The target is a DUF6875 domain-containing protein from Microbacteriaceae.

Target sequence: MAAEMIPTIHEWAISFLTRPHEMLGRAGAVCPFTKPSLDRQMFWAGVDDAHYTTPDQLVGLMEGMADQFIELPGEAGKDAIFKVALVVLPNVTDYALIDRAHASLKDRFVSQGLMIGQFYPGCTVGGLWNPEFKPLDAPLPMLVIRHMVVTDFPFLVGSREWMDIFLRKFAPSIPSPVRAAMVQHLATAA

Starting minibinder sequence: HRLLLARVIYDPARGGLLMIFTDGSVEFYDPDWTDEQIEAYLAAYRRRRANGDDDAADFPELQ

Co-folded model of the target and the binder:
Amino acid sequence: MAAEMIPTIHEWAISFLTRPHEMLGRAGAVCPFTKPSLDRQMFWAGVDDAHYTTPDQLVGLMEGMADQFIELPGEAGKDAIFKVALVVLPNVTDYALIDRAHASLKDRFVSQGLMIGQFYPGCTVGGLWNPEFKPLDAPLPMLVIRHMVVTDFPFLVGSREWMDIFLRKFAPSIPSPVRAAMVQHLATAA
Amino acid sequence: HRLLLARVIYDPARGGLLMIFTDGSVEFYDPDWTDEQIEAYLAAYRRRRANGDDDAADFPELQ
Repeated sequence: MAAEMIPTIHEWAISFLTRPHEMLGRAGAVCPFTKPSLDRQMFWAGVDDAHYTTPDQLVGLMEGMADQFIELPGEAGKDAIFKVALVVLPNVTDYALIDRAHASLKDRFVSQGLMIGQFYPGCTVGGLWNPEFKPLDAPLPMLVIRHMVVTDFPFLVGSREWMDIFLRKFAPSIPSPVRAAMVQHLATAA
Repeated sequence: HRLLLARVIYDPARGGLLMIFTDGSVEFYDPDWTDEQIEAYLAAYRRRRANGDDDAADFPELQ
């Protein structure tokens, strides 16, 4: 089972995440970190075939996976951001469980400088640049762990606590395009 | 508990995927290879790893 599902996820990542897309609404790859992650051999995947039926079970799993993720081999320095771990959940058929677990886990992950993402067949979460684009529509249900990066600020603006963590981590090194977007966001919120 | 995770290594020249799990076990996937070809590859990989040739463990690029 794992030996078949991991190649399926890898093929999806290569054919979709590492490529541009006409509906994306910006230049570049759908996920600009996937190809660097694969190139550096920092792309980790596993299959948990348990029959999870509550969000708390998934929360418990992924809290343990955050600890395991930190321990996985990776690069130091600037390349550390390319480590990714995909937890494939083939027997979770109620995708609301994944959404609820993701929502419950976000505070803890952000507090550790991590991000968590949900993916599953038919996921309707829209892209940042085009709400009609569905970048989280994936062939198998998954929860994905990576390091927070400076371009994550749009996912963090809804929480003062998350933005405090983001700014402490990145403020001296925020690129000019990101600063301009942050200023525009703050100007419209005021 | 801890999940068994694979480091995923893709060789675009061969179209095959090496998976090195956190318990040290390995799998290889190629849609065009027979089971015998996969087992031969894995046996060669295990012999090189046992002999300390770690650079060869990551890529099946040379024949």

Every structure and outcome here comes from computation, so the verdicts reflect predicted interfaces rather than measured affinities.

Problem: What happens when the binder takes glutamine in place of Arg2, lysine in place of Ala6, alanine in place of Val8 and histidine in place of Tyr29?

Solution: Predicted affinity decreases sharply, and no reliable binding arrangement emerges. In the starting design, our baseline, Arg2 forms a salt bridge with the target's Glu71, and Tyr29 rests on its Pro7. The binder's first strand pairs with a target strand through backbone hydrogen bonds, Ala6 to Ala45 and Val8 to Phe43. Disturbing that pairing could be costly, but no single mutation can be blamed.

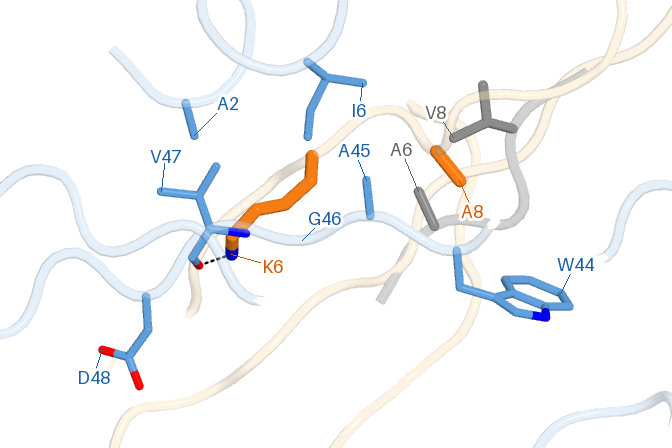
Alanine in place of Val8 and lysine in place of Ala6 near target Ile6, Trp44 and Ala45, with old side chains gray, new ones orange and target residues blue. In every panel, a dashed line is a polar contact in that particular model; the description keeps to bonds found in a majority of the models.

Problem: How does the binder fare with isoleucine in place of Leu3 and arginine in place of Gln63?

Solution: Predicted affinity is essentially unchanged, so the baseline stays. In the N-terminal loop, Ile3 keeps leucine's contacts with target Asp48, Met65 and Val87 and its backbone hydrogen bond to Gln68, while trading Gly46 and Val47 for Leu61. This largely greasy patch seems to accept either isomer. Binder position 63 has no lasting target contact either way.

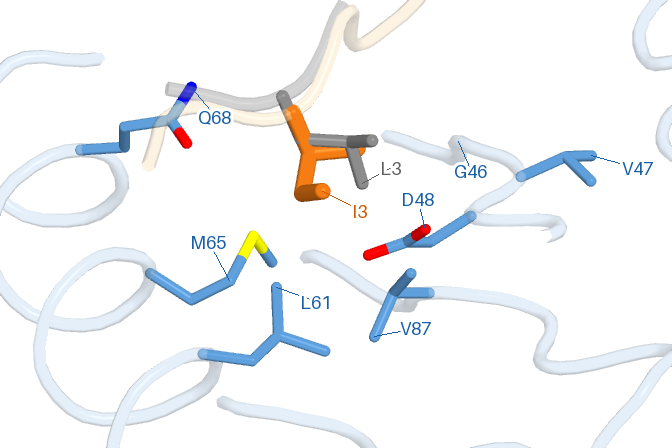
Isoleucine in place of Leu3, with target Leu61, Met65 and Val87.

Problem: What about valine in place of Leu5 and asparagine in place of Phe21?

Solution: The modelled interface deteriorates badly, and the binder shifts. Leu5, just before the first strand, lies against the target's Met65, Gln68 and Leu72. The shorter valine keeps Leu72 but otherwise meets Trp44, Ala45 and Gly46. On the second strand, polar Asn21 gives up phenylalanine's contact with target Ile6. Both mutations remove hydrophobic surface, which may explain the loss.

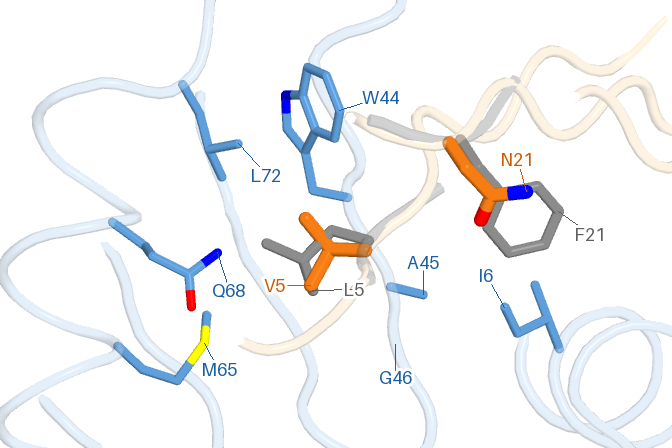
Valine in place of Leu5 and asparagine in place of Phe21, with target Ile6, Met65 and Leu72.

Problem: What follows from tryptophan in place of Leu3, histidine in place of Leu5, threonine in place of Leu17 and isoleucine in place of Thr22?

Solution: The combination is computed to be highly unfavorable, leaving the binder without a credible placement. In the baseline, Leu3 and Leu5 share the target's Met65, second-strand Leu17 covers its Ile6, Pro7 and His10, and Thr22 touches its Trp44. Replacing these leucines with bulkier or more polar residues plausibly spoils the nonpolar fit.

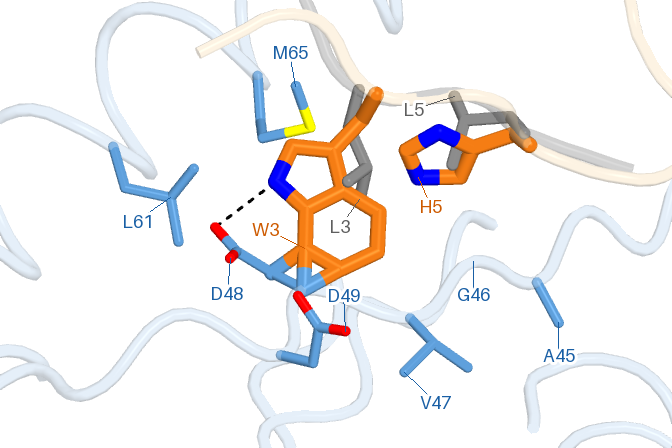
Tryptophan in place of Leu3 and histidine in place of Leu5, near target Gly46, Leu61 and Met65.

Problem: What is the effect of alanine in place of Leu5, tryptophan in place of both Phe21 and Tyr29, and glutamate in place of Phe59?

Solution: Predicted affinity decreases. The tryptophans preserve the old contacts with target Ile6 and Pro7. Ala5, however, loses the target's Met65, Gln68 and Leu72 and merely grazes its strand, while Glu59 lets go of target Gln41. Those lost contacts look more responsible than the aromatic swaps.

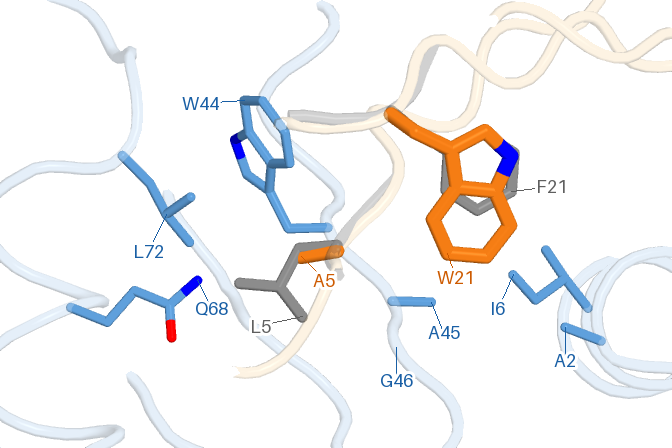
Alanine in place of Leu5 and tryptophan in place of Phe21, with target Ile6, Gln68 and Leu72.

Problem: How does the interface respond to tyrosine in place of Ala6 and asparagine in place of Tyr29?

Solution: The modelled interface deteriorates severely, with no dependable pose to inspect. Ala6 pairs with the target's Ala45, where a large ring may not fit. Asparagine also removes the third-strand ring that rested on target Pro7. Either could be at fault.

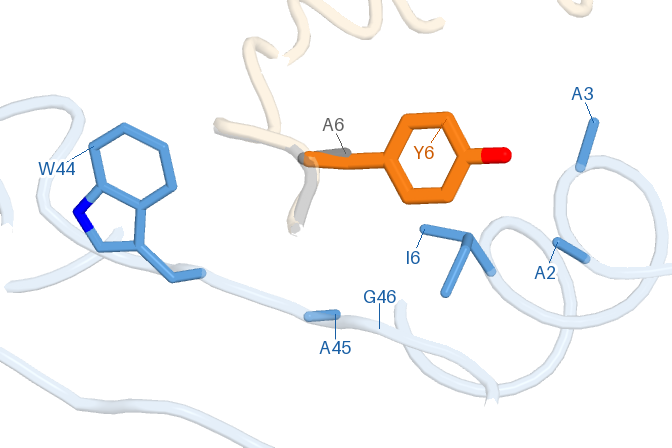
Tyrosine in place of Ala6, near target Ile6, Trp44 and Ala45.

Problem: What comes of isoleucine in place of Leu3, glutamate in place of Pro12, lysine in place of Ala13 and proline in place of Leu62?

Solution: Predicted affinity increases, and all four mutations enter the baseline. Ile3 sits against target Gly46, Leu61, Met65 and Val87 and retains the backbone bond to Gln68, although binder Leu5 loses its Gln68 contact. The other mutations lie in loops with no steady hold on the target. Since isoleucine made no difference earlier, they may help indirectly, but the contacts do not show how.

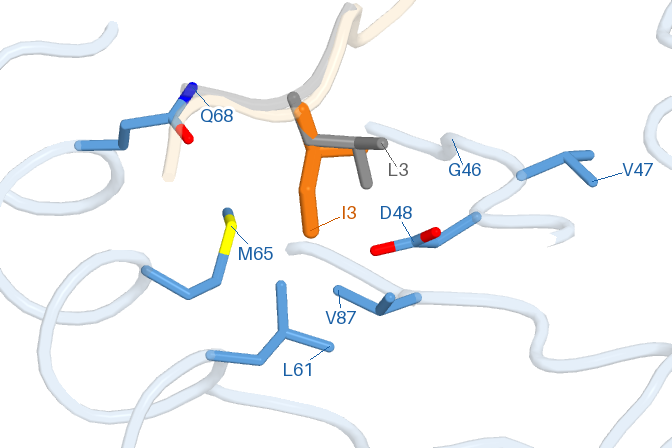
Isoleucine in place of Leu3, with target Gly46, Leu61, Met65 and Val87.

Problem: What do tyrosine in place of Leu5 and valine in place of Ala6 do?

Solution: The pair is computed to be strongly unfavorable. Tyr5 spreads over the target's Trp44, Ala45, Gly46, Gln68, Leu72 and Ala85 but leaves Met65. Val6 keeps its backbone pairing and adds contact with target Ile6. Meanwhile, binder Val8 loses both its packing and its backbone bond with Phe43. The added bulk may pry the strands apart, outweighing the new contacts.

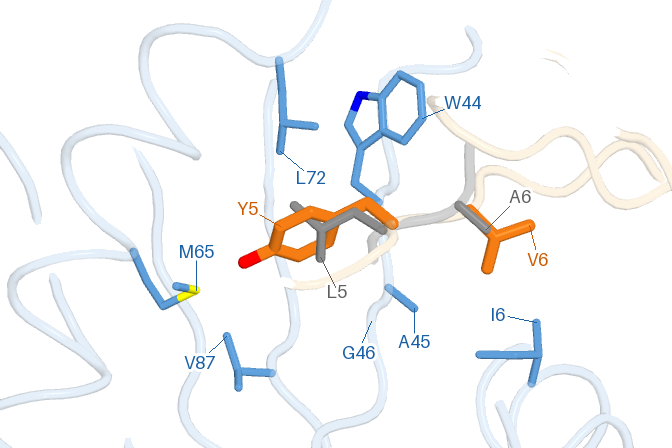
Tyrosine in place of Leu5 and valine in place of Ala6, with target Ile6, Ala45 and Leu72.

Problem: Where does the binder end up with glutamate in place of Arg2, leucine in place of Ile3, tyrosine in place of Leu17 and aspartate in place of Glu27?

Solution: The modelled interface deteriorates. Reversing the charge at position 2 removes the salt bridge to target Glu71, and Leu3 lacks isoleucine's contacts with Leu61 and Val87. Tyr17 gains a hydrogen bond to target His10, but neighboring binder Val8 stops packing against His10 and Phe43. Asp27, on the third strand, only brushes the target. The losses apparently outweigh the new bond.

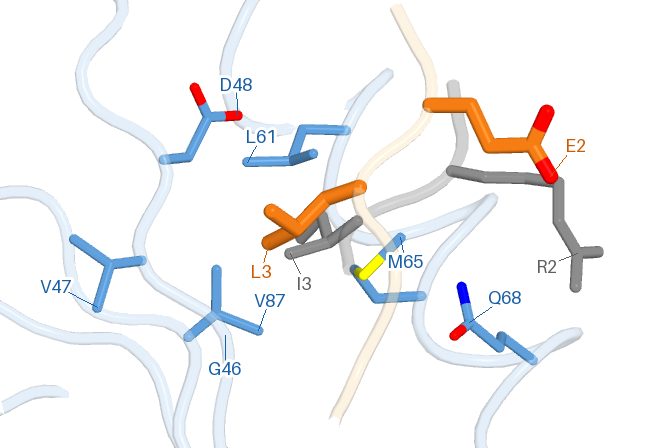
Leucine in place of Ile3 and glutamate in place of Arg2, near target Met65, Gln68 and Val87.

Problem: What results from alanine in place of Trp33 and valine in place of Pro60?

Solution: The modelled interface improves, and both mutations join the baseline. Loop position 33 has no persistent target contact before or after, and Val60, in the C-terminal tail, just skims the target's Gln41. So light a touch hardly explains the gain, which may come from the binder's own conformation.

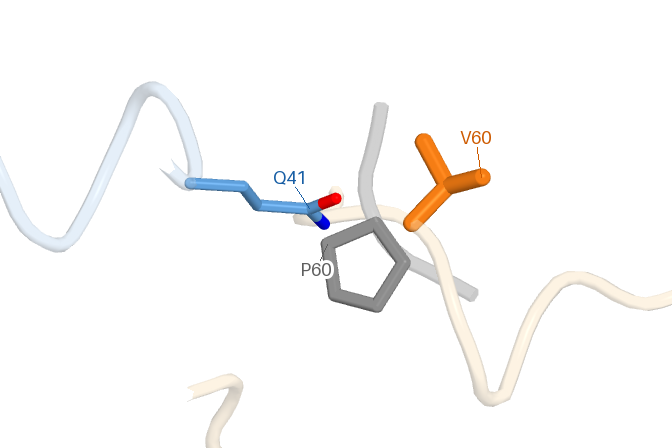
Valine in place of Pro60, beside target Gln41.

Problem: What happens with glutamate in place of Ile3, asparagine in place of Ala6, tyrosine in place of Arg7 and leucine in place of Ile9?

Solution: Predicted affinity decreases steeply, and the complex has no trustworthy arrangement. Glutamate puts a negative charge where Ile3 met the target's hydrophobic Leu61, Met65 and Val87, close to acidic Asp48. The other mutations alter the pairing strand, where Arg7 hydrogen-bonds to the backbone of target Gln41 and Ile9 leans on that same residue. Several causes are therefore plausible.

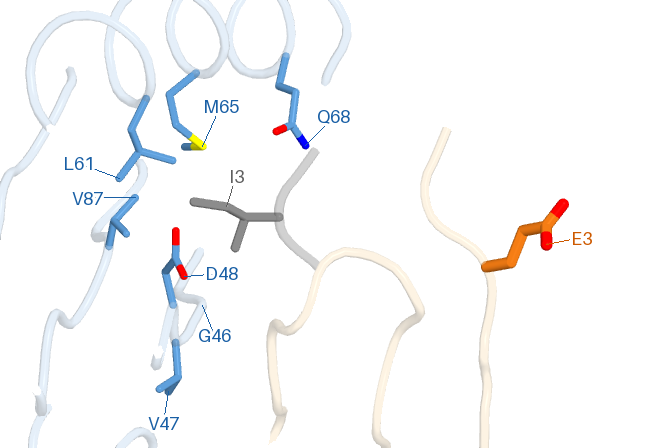
Glutamate in place of Ile3, overlaid on the baseline's pose near target Asp48, Leu61 and Met65.

Problem: How do isoleucine in place of Leu5, tryptophan in place of Phe21, asparagine in place of Phe59 and lysine in place of Glu61 play out?

Solution: The modelled interface holds about level, and the baseline is kept. Ile5 retains target Met65 and Leu72 while adding Trp44 and Ala45, and Trp21 still covers Ile6. In the tail, Asn59 loses the backbone bond Phe59 made to target Gln41, and Lys61 brushes Asp39. Binder His1 also loses its hydrogen bond to Asp48. Preserved hydrophobic packing may be why the set is tolerated.

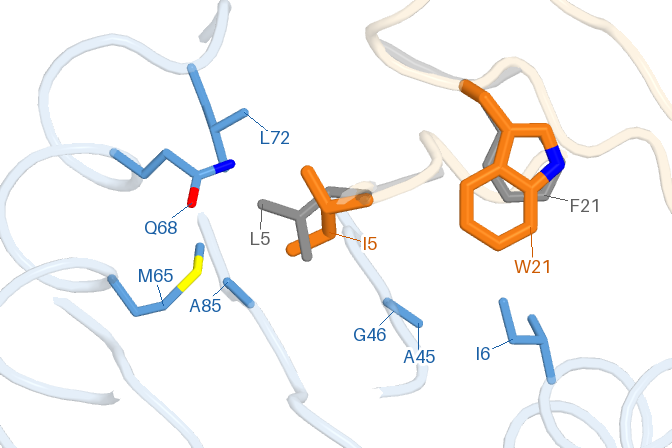
Isoleucine in place of Leu5 and tryptophan in place of Phe21, with target Ile6, Met65 and Leu72.

Problem: What is the outcome of valine in place of Leu5 and alanine in place of Val8?

Solution: Predicted affinity decreases greatly. Val5 no longer reaches the target's Met65, and Ala8 keeps His10 but loses both packing and backbone pairing with Phe43. The hydrogen bonds from binder His1 and Arg7 disappear too. Trimming both side chains seems to loosen the whole segment.

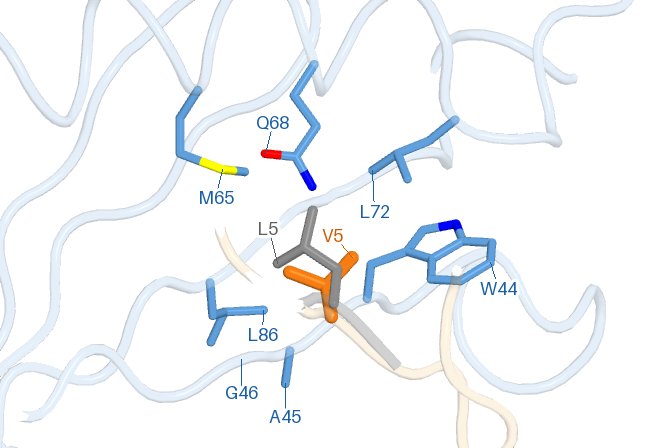
Valine in place of Leu5, with target Trp44, Met65 and Leu72.

Problem: What about isoleucine in place of Leu5, lysine in place of Arg7, phenylalanine in place of Leu17 and proline in place of Glu61?

Solution: This set is computed to be very unfavorable. Ile5 again holds target Met65 and Leu72, Phe17 adds Glu11 to its contacts, and Pro61 grazes Gln41. Lys7 still lies along the target's Gln41 and Trp44 but lacks arginine's hydrogen bond, and binder Tyr10 leaves target His10. Since Ile5 was tolerated before, suspicion falls on the others, particularly lysine, which has a positive charge but no guanidinium group.

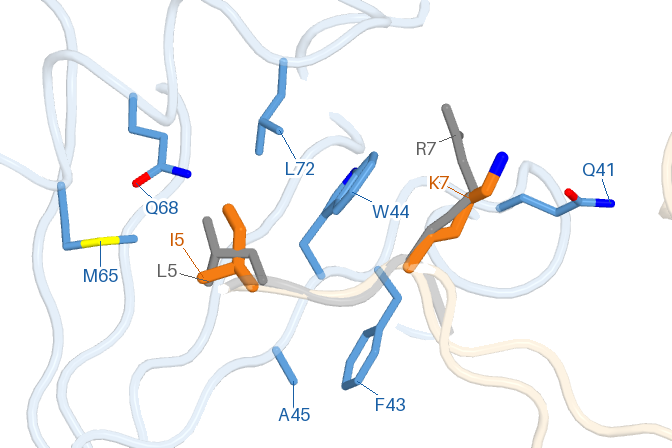
Isoleucine in place of Leu5 and lysine in place of Arg7, with target Gln41, Trp44 and Met65.

Problem: What changes with asparagine in place of Arg2, methionine in place of Ile3, tyrosine in place of Leu4 and phenylalanine in place of Val8?

Solution: The modelled interface deteriorates. Asn2 forfeits the salt bridge to target Glu71, Met3 trades Leu61 for Val47, and Tyr4 stays as peripheral as leucine was. Phe8 reaches the target's Ile6 and Ala45 but loses the backbone bond to Phe43. As before, wider contact does not appear to make up for broken strand pairing.

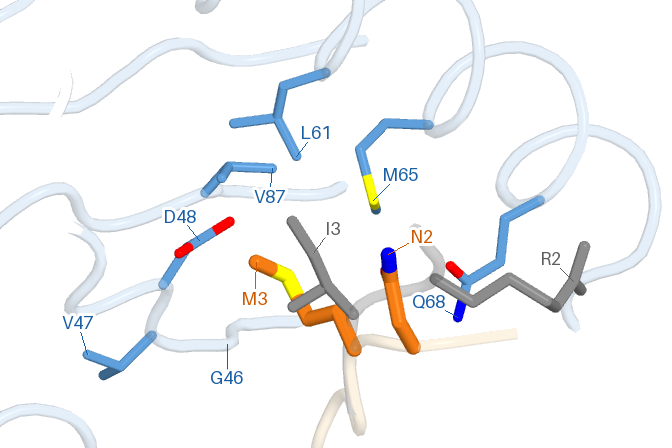
Methionine in place of Ile3 and asparagine in place of Arg2, near target Val47, Met65 and Gln68.

Problem: How does the binder do with valine in place of Leu5 and glutamine in place of Tyr29?

Solution: Predicted affinity decreases substantially, and the binder changes position. Val5 keeps target Met65 and Leu72 this time, adding Trp44, Ala45 and Gly46, while Gln29 still touches Pro7. The contacts alone do not explain the drop, though every candidate carrying Val5 has fared poorly in the predictions.

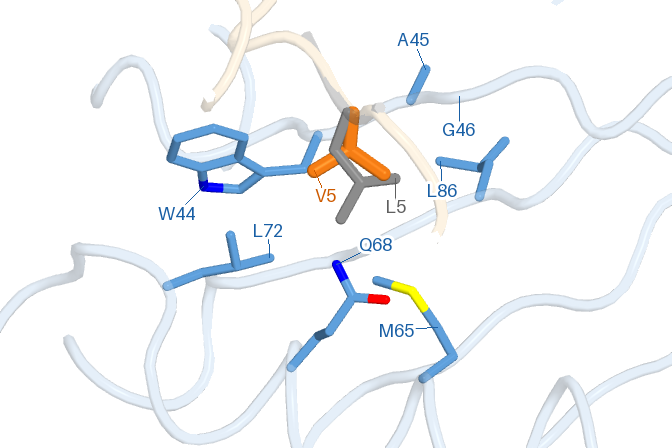
Valine in place of Leu5, with target Gly46, Met65 and Leu72.

Problem: What follows from histidine in place of Arg7 and isoleucine in place of Val8?

Solution: These first-strand mutations are computed to be markedly unfavorable. His7 stays against target Gln41 and Trp44 without arginine's hydrogen bond. Ile8 keeps His10 and Phe43 and adds Ile6, yet the backbone bond to Phe43 is gone. The strand seems to need a precise fit as well as hydrophobic contact.

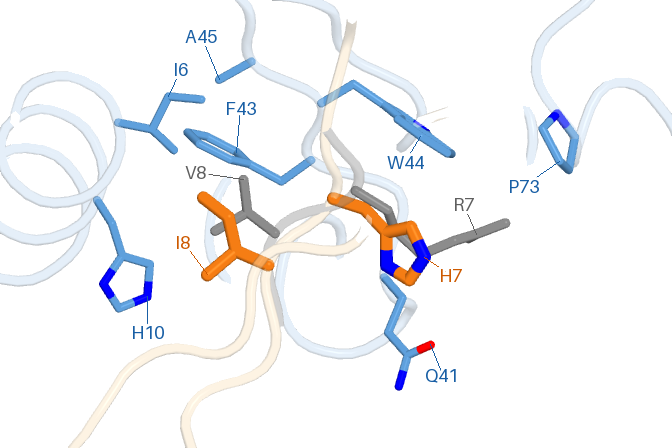
Isoleucine in place of Val8 and histidine in place of Arg7, with target His10, Gln41 and Phe43.

Problem: What is the effect of aspartate in place of Leu4, proline in place of Leu5, lysine in place of Arg7 and tryptophan in place of Ala33?

Solution: The modelled interface deteriorates drastically, with no convincing placement for the binder. Leu4 only skimmed the target's strand, and position 33 made no steady contact. Proline, though, removes the leucine that met target Met65 and Leu72 and constrains the backbone entering the binder's first strand. That change and the loss of Arg7 are the likelier causes.

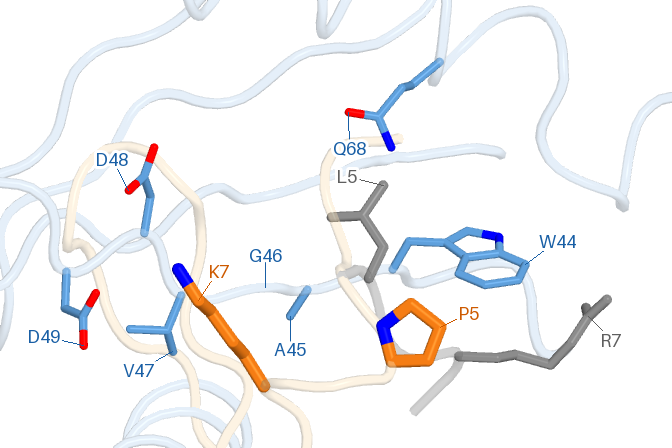
Proline in place of Leu5 and lysine in place of Arg7, overlaid on the baseline's pose near target Trp44, Ala45 and Gln68.

The best design overall is the current baseline, carrying Ile3, Glu12, Lys13, Ala33, Val60 and Pro62. Its interface is confidently modelled, and its predicted affinity is far above that of the starting design.

Final sequence: HRILLARVIYDEKRGGLLMIFTDGSVEFYDPDATDEQIEAYLAAYRRRRANGDDDAADFVEPQ

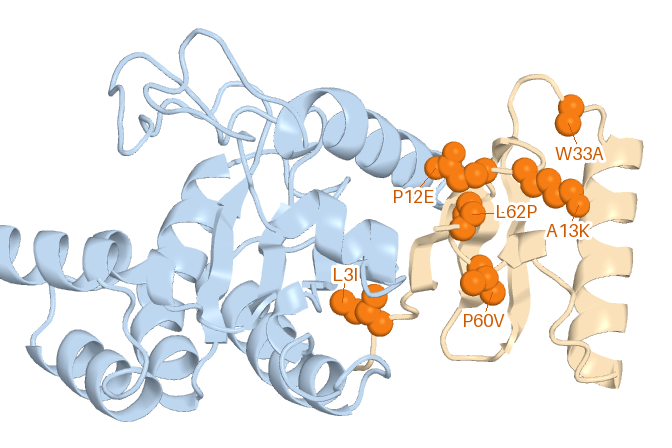
The final complex, with the target pale blue, the binder pale orange and side chains that differ from the start as orange spheres.

For this target, the predictions favor a binder strand that pairs with Phe43 and Ala45, using a small alanine at position 6 and valine at 8. Beside them, they favor Arg7 bonding to the backbone of target Gln41. In the preceding loop, they favor Arg2 opposite target Glu71, with isoleucine or leucine at 3 and leucine or perhaps isoleucine at 5 around the target's Met65. Hydrophobic or aromatic side chains at binder positions 17, 19, 21 and 29 cover the helix bearing target Ile6, Pro7 and His10.

The predictions disfavor candidates that enlarge position 6, resize 8, shorten 5, put charge or a large ring at 3, or replace either arginine. Because these mutations always come in groups, each preference is an inference. Loops away from the target also deserve attention, since both computed gains include mutations there.